Fitting a helical minibinder to a YwqK family antitoxin

A surface that mixes exposed hydrophobic side chains with amides and charges poses a double problem. A binder has to cover the greasy parts while giving a partner to each polar group it takes out of water. The site here, formed by strands and loops of a YwqK family antitoxin from Flavobacteriales, was such a surface.

The target sequence: MTIVTRKFKKYYLFVISLVMMSCANELEDSQVTEEKECLNCNDIFLDPMYNHFYTTDRTEPFTGKCRSYNKEGVVILEKNFENGKQEGEHLEYYDDGTLKAEWHFRKGRQHGDLKGFLPDGTLKYHTIYYKGDLDSTIYP

The 88-residue starting binder: MDLLNLNPTNEEDFVEAYKMLEKLYEEAAKKNDKEKYKEILEKAKKLNESYEKIQIKISKAGEQPSQELELTVQKFSDMLVELIEKLK

Modelled complex:
Amino acid sequence: MTIVTRKFKKYYLFVISLVMMSCANELEDSQVTEEKECLNCNDIFLDPMYNHFYTTDRTEPFTGKCRSYNKEGVVILEKNFENGKQEGEHLEYYDDGTLKAEWHFRKGRQHGDLKGFLPDGTLKYHTIYYKGDLDSTIYP
Amino acid sequence: MDLLNLNPTNEEDFVEAYKMLEKLYEEAAKKNDKEKYKEILEKAKKLNESYEKIQIKISKAGEQPSQELELTVQKFSDMLVELIEKLK
């Protein structure tokens, strides 16, 4: 009886520990985040006086993504914004959806890689920017 | 004599207007000329109104600003922020 009671108690404590670890993992692995707002890029405007991008309602600086489309509904432009400033990738595409150019921004300044491609996907140019200034040329 | 166009209606004319205004600002900054800062800020406000119209024009055409305009406007915005701060 004592041995059986000890065995169940040990097993029960092990199970509780595993459940606790699972809950912690689920909390850490919570990938459900608020979806970014995605608008047409024609609806995003810059106000130079406050140095931020906004939408037509002008209630707050825009955070989210915008896309532009050709007449066939293909994405030809994508920009990302954080607190009214471009942040992260800026992607341009040919009319067939092939990548044309890739830009990177940080806090509204061009920062990181700039890559341009020919329609066949061949790299045309690759440069690096730092806080809005050309830093170096990788290719050609 | 350079003519400063405060009512540009297209991207190229806006970029040229900013370059002329930038030159005026740089000269004023060398002397920290407060009266010149006030004059430049008033010109900058007019240029800003023209930029708003240019943005709407580009949007109605279903187009996007050129890279040159985007970079120029960022410099213009930086200058506006500096001017306002210097005049506080």

Nothing here was measured; every structure and every effect on binding was computed.

The binder began with its second and third helices around the target's F45, L46, P48 and M49. The loop between those helices reached target N42, and binder E70 and D78 formed salt bridges with target K79 and R109. Each variant was built on the incumbent, the best design so far, and its mutations were kept only if it displaced that design. Mutations always refer to the binder.

E70P replaced the helix 3 glutamate that paired with target K79. The variant was predicted to bind worse and could not be placed reliably on the target. Proline has neither a charge nor a backbone NH, so it may have cost both the salt bridge and some helical stability.

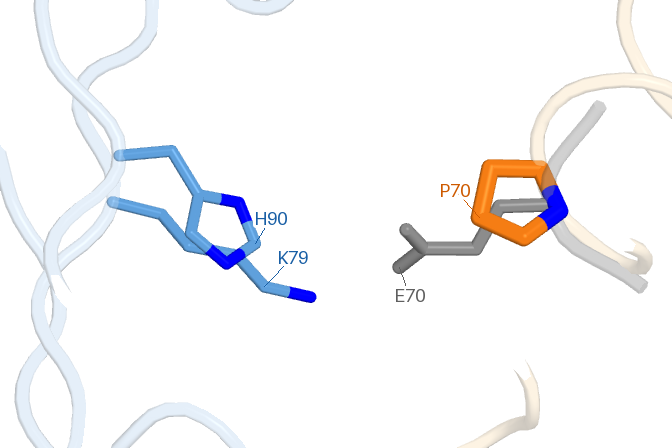
E70P overlaid on the earlier design's pose near target K79 and H90, with the old side chain gray, the new one orange and target residues blue. Dashes in these pictures mark polar contacts in a single prediction; only those that persist from model to model count as bonds in the text.

E70K+F76L+S77A changed that glutamate and two helix 3 residues resting against target P48, with S77 also hydrogen bonding to its backbone. Predicted binding was reduced, and no dependable pose emerged. Lysine could repel target K79, and alanine lacks the hydroxyl, but these effects could not be separated.

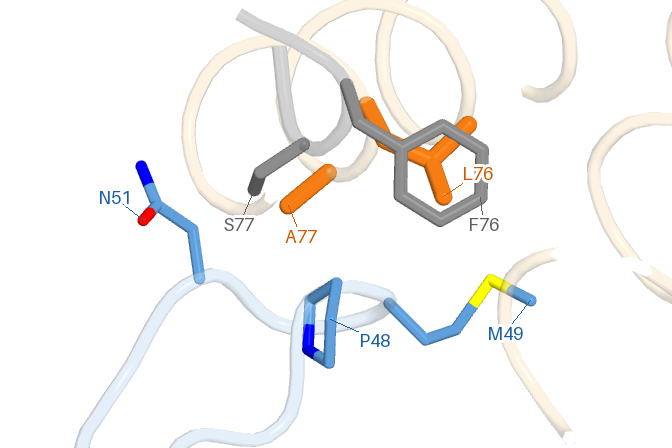
S77A and F76L overlaid on the earlier design's pose, with target P48, M49 and N51.

N48Q+E70D+S77A altered helix 2's N48, which touched target P48, along with the same salt bridge and serine. This was a poorer predicted binder, of uncertain placement. Aspartate keeps the charge on a shorter arm, so lost reach or the missing serine hydroxyl may have mattered.

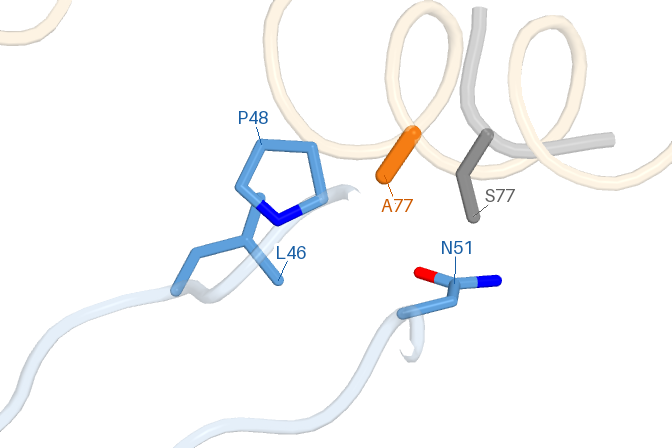
S77A beside target L46, P48 and N51.

In E63F+Q64F+I84L, loop residue E63 had grazed target N42, Q64 had hydrogen bonded to it, and helix 3's I84 had brushed target M49. Predicted affinity fell, with no trustworthy pose. Two aromatic rings were probably ill suited to a loop facing an amide.

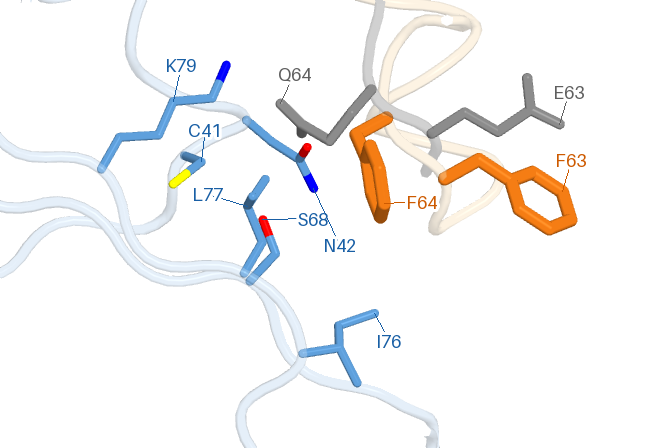
Q64F and E63F with target C41, N42, S68, I76, L77 and K79.

K43V+I58L+Q67M combined two helix 2 positions lacking steady target contact with a helix 3 glutamine that just reached target W103. It was predicted to bind better and became the incumbent. M67 settled against target H90 and W103, while binder Q64 gained a hydrogen bond to the backbone of target C41. Flexible, nonpolar methionine suits aromatic faces, making it the likeliest contributor, though it was not tested alone.

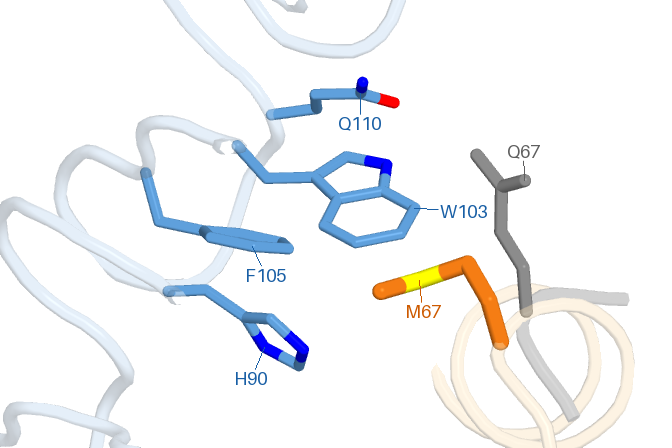
Q67M among target H90, W103, F105 and Q110.

V81I added one carbon to a helix 3 residue at the fringe of target M49. Predicted binding improved, and the mutation was carried forward. I81 lightly touched target M49 and N51, and binder Q74 gained a hydrogen bond to N51. The larger side chain may have adjusted how the helix sat, since its own contacts remained slight.

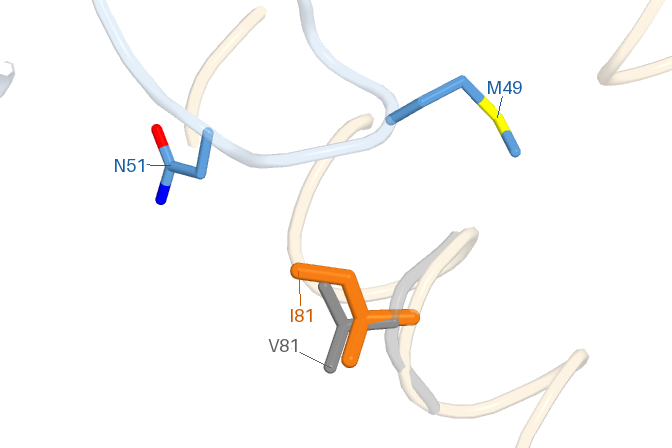
V81I next to target M49 and N51.

L3D+M67Q+K88Q changed two residues near the chain ends, neither in steady contact, and the methionine now lying against target H90, W103 and F105. Predicted affinity dropped. The restored glutamine only skimmed W103, which supported a role for nonpolar packing here, although the other mutations could have contributed.

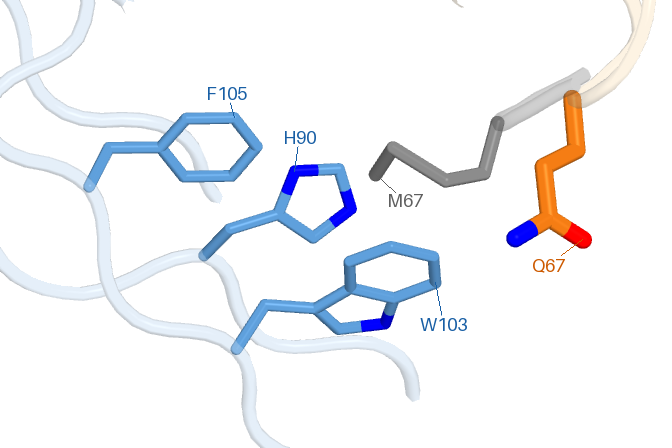
M67Q facing target H90, W103 and F105.

G62F+L71A+I84L replaced a loop glycine close to target N42, a helix 3 leucine grazing target W103, F105 and Q110, and the isoleucine now against target M49. The variant was predicted to bind far worse, and its position was unresolved. The loop may have needed glycine's flexibility, while alanine would offer the aromatic patch little surface.

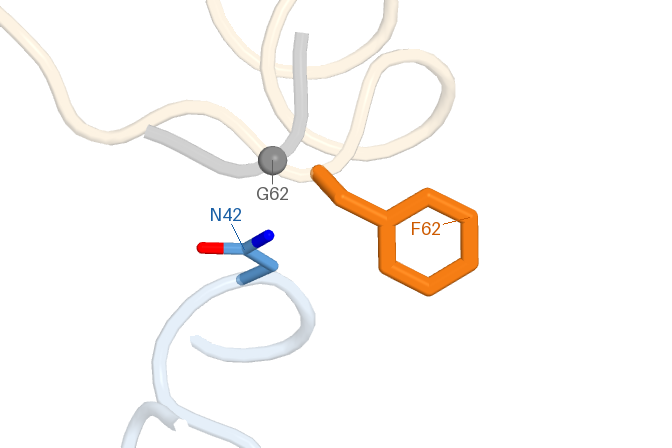
G62F near target N42.

E70R+Q74L+L80V altered three helix 3 contacts: the salt bridge to target K79, the hydrogen bond to target N51, and packing against target P48 and M49. Predicted binding was greatly reduced. The binder shifted, with R70 reaching target H90, W103 and E92, L74 meeting target F105 and Q110, and V80 retaining only M49. Binder Q64 lost target C41, and M67 lost H90. Even a new salt bridge, to E92, apparently could not repay these losses.

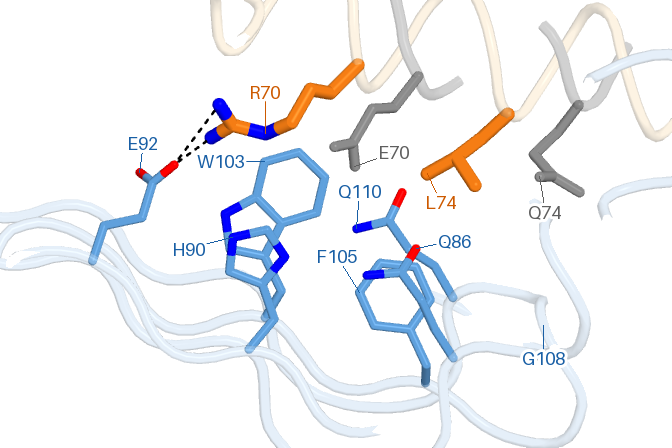
Q74L and E70R with target Q86, H90, E92, W103, F105, G108 and Q110.

P65Y+V73I+Q74S changed a loop proline with no steady contact, the helix 3 valine against target L46 and P48, and the glutamine bonded to target N51. The result was a much poorer predicted binder without a credible pose. Crowding at position 73, a looser loop and a lost hydrogen bond were all possible causes.

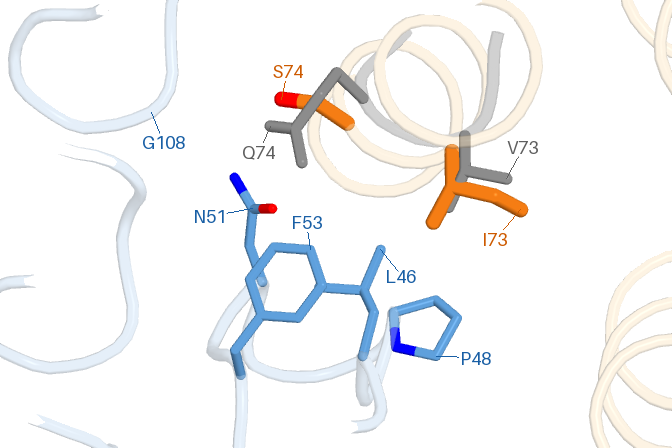
Q74S and V73I with target L46, P48, N51, F53 and G108.

K88Q alone neutralized the side chain of the last residue, which had no lasting contact with the target. Predicted binding was essentially unchanged, and the incumbent stayed. Glutamine made no steady contact either, suggesting that the earlier loss with L3D+M67Q+K88Q came from the other two mutations.

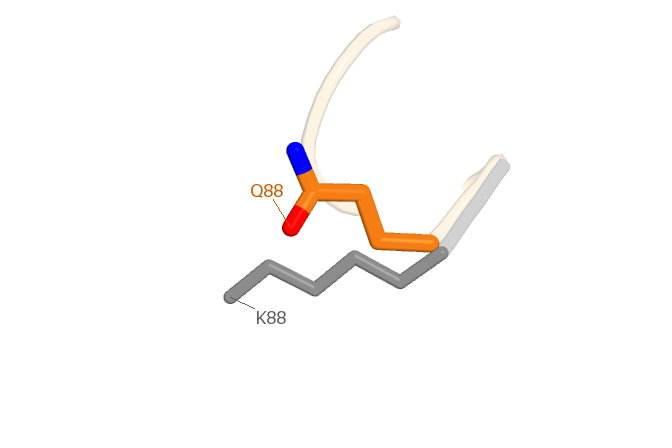
K88Q, with no target residue close enough to be drawn.

Q74S by itself shortened the side chain that hydrogen bonded to target N51. It was predicted to bind worse. Serine merely brushed target G108. Being polar was evidently not enough: the position seemed to need both glutamine's reach and its amide, as neither serine nor the earlier leucine kept the bond.

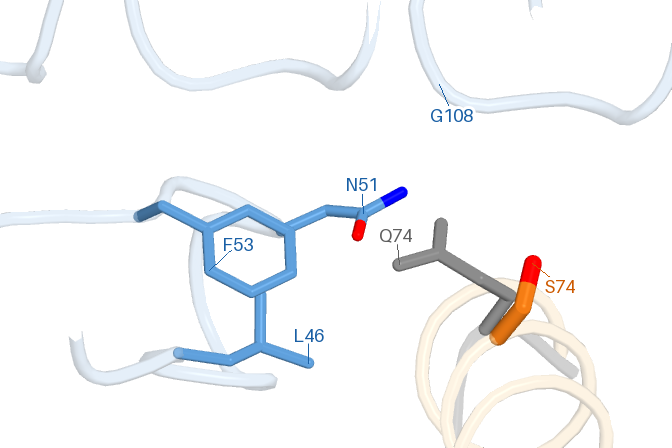
Q74S with target L46, N51, F53 and G108.

F76E+S77K+L80F rewrote three helix 3 residues around target P48, including the serine bonded to its backbone and the leucine that also covered target M49. Predicted affinity fell sharply, and no reliable arrangement was found. Two charges and a bulkier ring probably fitted badly around this close, largely nonpolar contact.

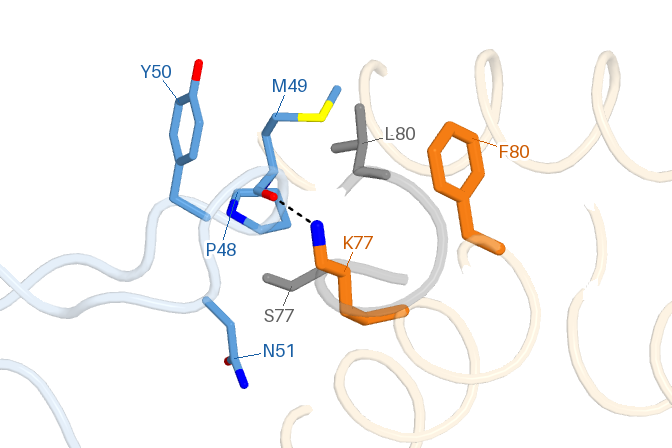
S77K and L80F with target P48, M49, Y50 and N51.

E63K+Q64P+S77I replaced the glutamate near target N42, the serine bonded to target P48, and Q64, which by then hydrogen bonded to target C41, N42 and K79 and touched target L77. Predicted binding was reduced. K63 and P64 made only glancing contacts, and I77 met target L46, P48 and N51 without the hydrogen bond. Binder N48 gained bonds to target D47 and M49, but M67 lost target H90 and F105, and V73 lost L46. The trade seemed to sacrifice more than it gained.

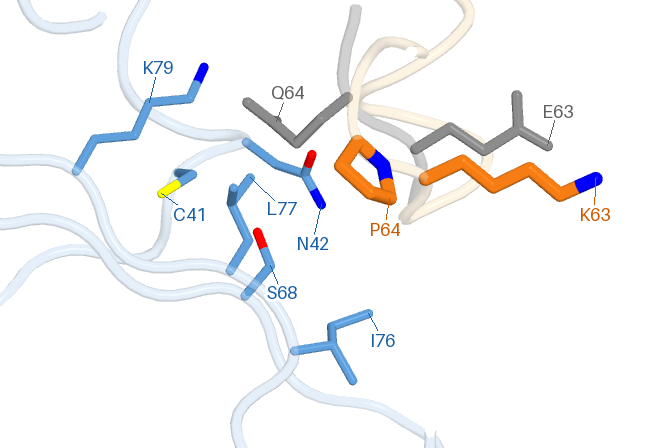
Q64P and E63K with target C41, N42, S68, I76, L77 and K79.

Q64R changed only that loop glutamine, with its bonds to target C41, N42 and K79. This was a far poorer predicted binder. Arginine just grazed target N42, S68 and L77, and binder M67 again lost target H90 and F105. A long cation near target K79 may have unsettled both the loop and the adjoining helix.

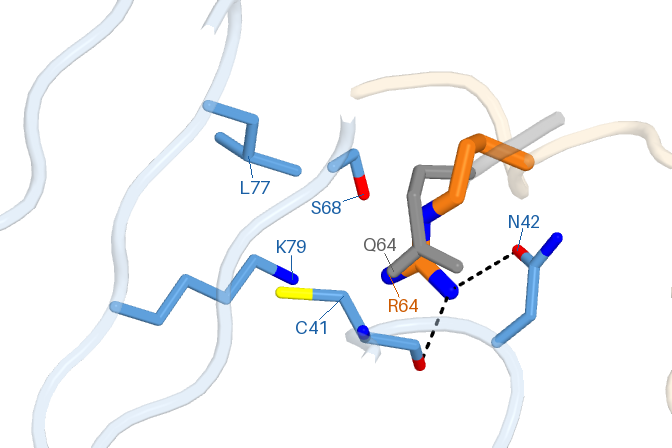
Q64R among target C41, N42, S68, L77 and K79.

Q64E+E70H+V73E altered both binder partners of target K79 and the valine against target L46 and P48. Predicted affinity fell steeply, leaving the pose in doubt. Burying a carboxylate at position 73 would be costly, and glutamate cannot donate hydrogen bonds as glutamine does, though no single cause was isolated.

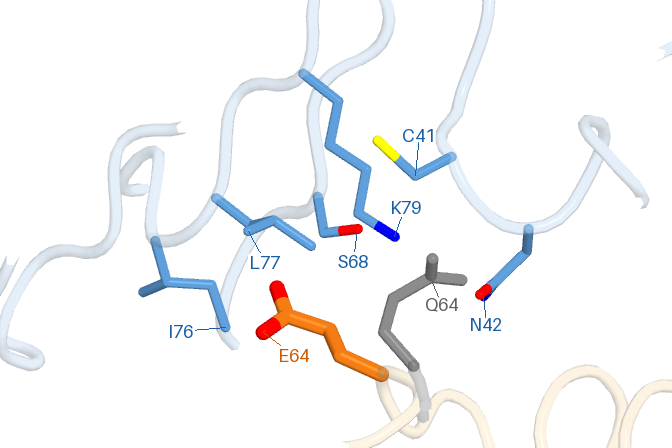
Q64E overlaid on the earlier design's pose, with target C41, N42, S68, I76, L77 and K79.

Q55E+V73P+F76I changed the helix 2 glutamine that touched target F45 and bonded to the backbone of target L46, plus two helix 3 residues against target P48. It was predicted to bind worse. E55 and P73 kept their predecessors' contacts, but I76 made no steady one. Binder S59 and S77 lost their hydrogen bonds to the target backbone, and binder E52 approached the like charge of target D47. A proline within the helix may have distorted the fit.

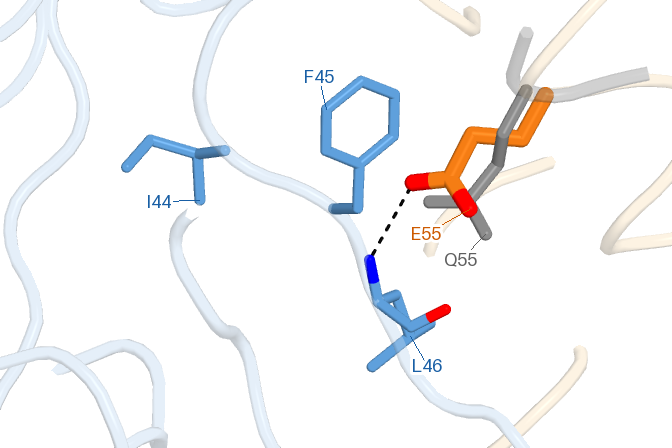
Q55E beside target I44, F45 and L46.

N48S+E70T+S77E replaced two residues touching target P48 and the glutamate paired with target K79. Predicted binding was much reduced. S48 reached target P48 and M49, T70 touched target W103, and E77 lay against target L46, P48 and N51, while binder M67 and V73 lost contacts. The new packing probably could not replace the salt bridge and the serine's hydrogen bond.

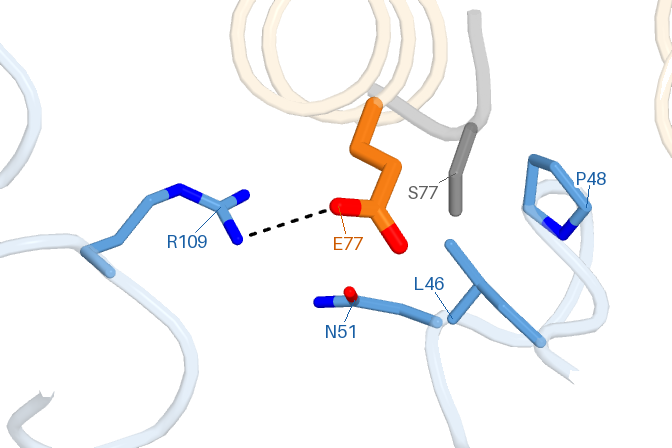
S77E with target L46, P48, N51 and R109.

L3G+Y51F+I54F changed the helix 2 tyrosine against target P48 and two residues without steady contact, one near the N terminus and one in helix 2. The variant was predicted to bind far better and took over as incumbent. F51 covered target L46 as well as P48, while G3 and F54 stayed off the interface. Binder E52 gained contact with P48, and Q55 with L46. The backbone of binder G62 bonded to target N42 as Q64 released C41 and N42, so those Q64 bonds were apparently replaceable. Removing the tyrosine hydroxyl may have allowed closer nonpolar packing, but indirect effects of the other mutations remained possible.

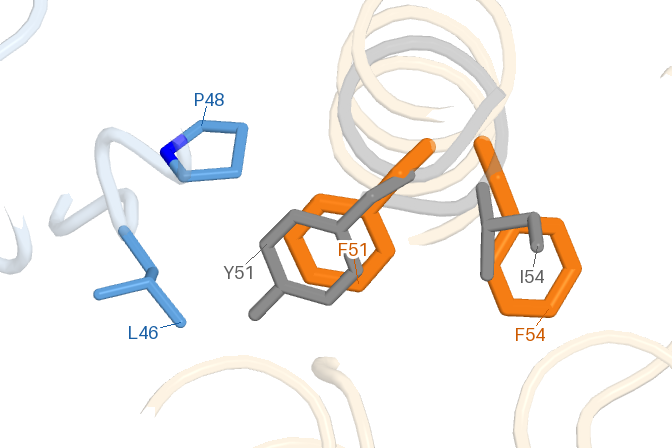
Y51F and I54F with target L46 and P48.

That design was the best overall, carrying L3G+K43V+Y51F+I54F+I58L+Q67M+V81I. It was predicted to bind far better than the start, with a confidently modelled interface.

Its sequence: MDGLNLNPTNEEDFVEAYKMLEKLYEEAAKKNDKEKYKEILEVAKKLNESFEKFQIKLSKAGEQPSMELELTVQKFSDMLIELIEKLK

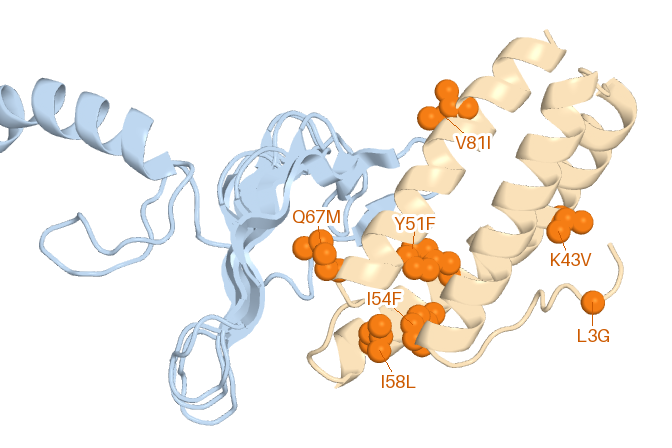
The final complex, with the target pale blue, the binder pale orange and side chains differing from the start as orange spheres.

The predictions favored nonpolar cover for two target patches. Binder F51, V73 and L80 lay over target L46, P48 and M49, with I81 against target Y50, while binder M67 and L71 met the patch formed by target W103 and F105. Around these they favored polar side chains of the proper length: Q74 for target N51 and Q86, E70 for target K79, and Q64, finally bonded to target S68. Binder Q55, S59 and S77 supplied hydrogen bonds to the target backbone, and G62 offered its own backbone to target N42.

The clearest things to avoid, each predicted to weaken binding on its own, were proline at binder position 70, arginine at 64 and serine at 74. Evidence from combined mutations also argued against charges at 73, 76 and 77, aromatic rings at 62 to 65, and any loss of the serine at 77 or the glutamate at 70.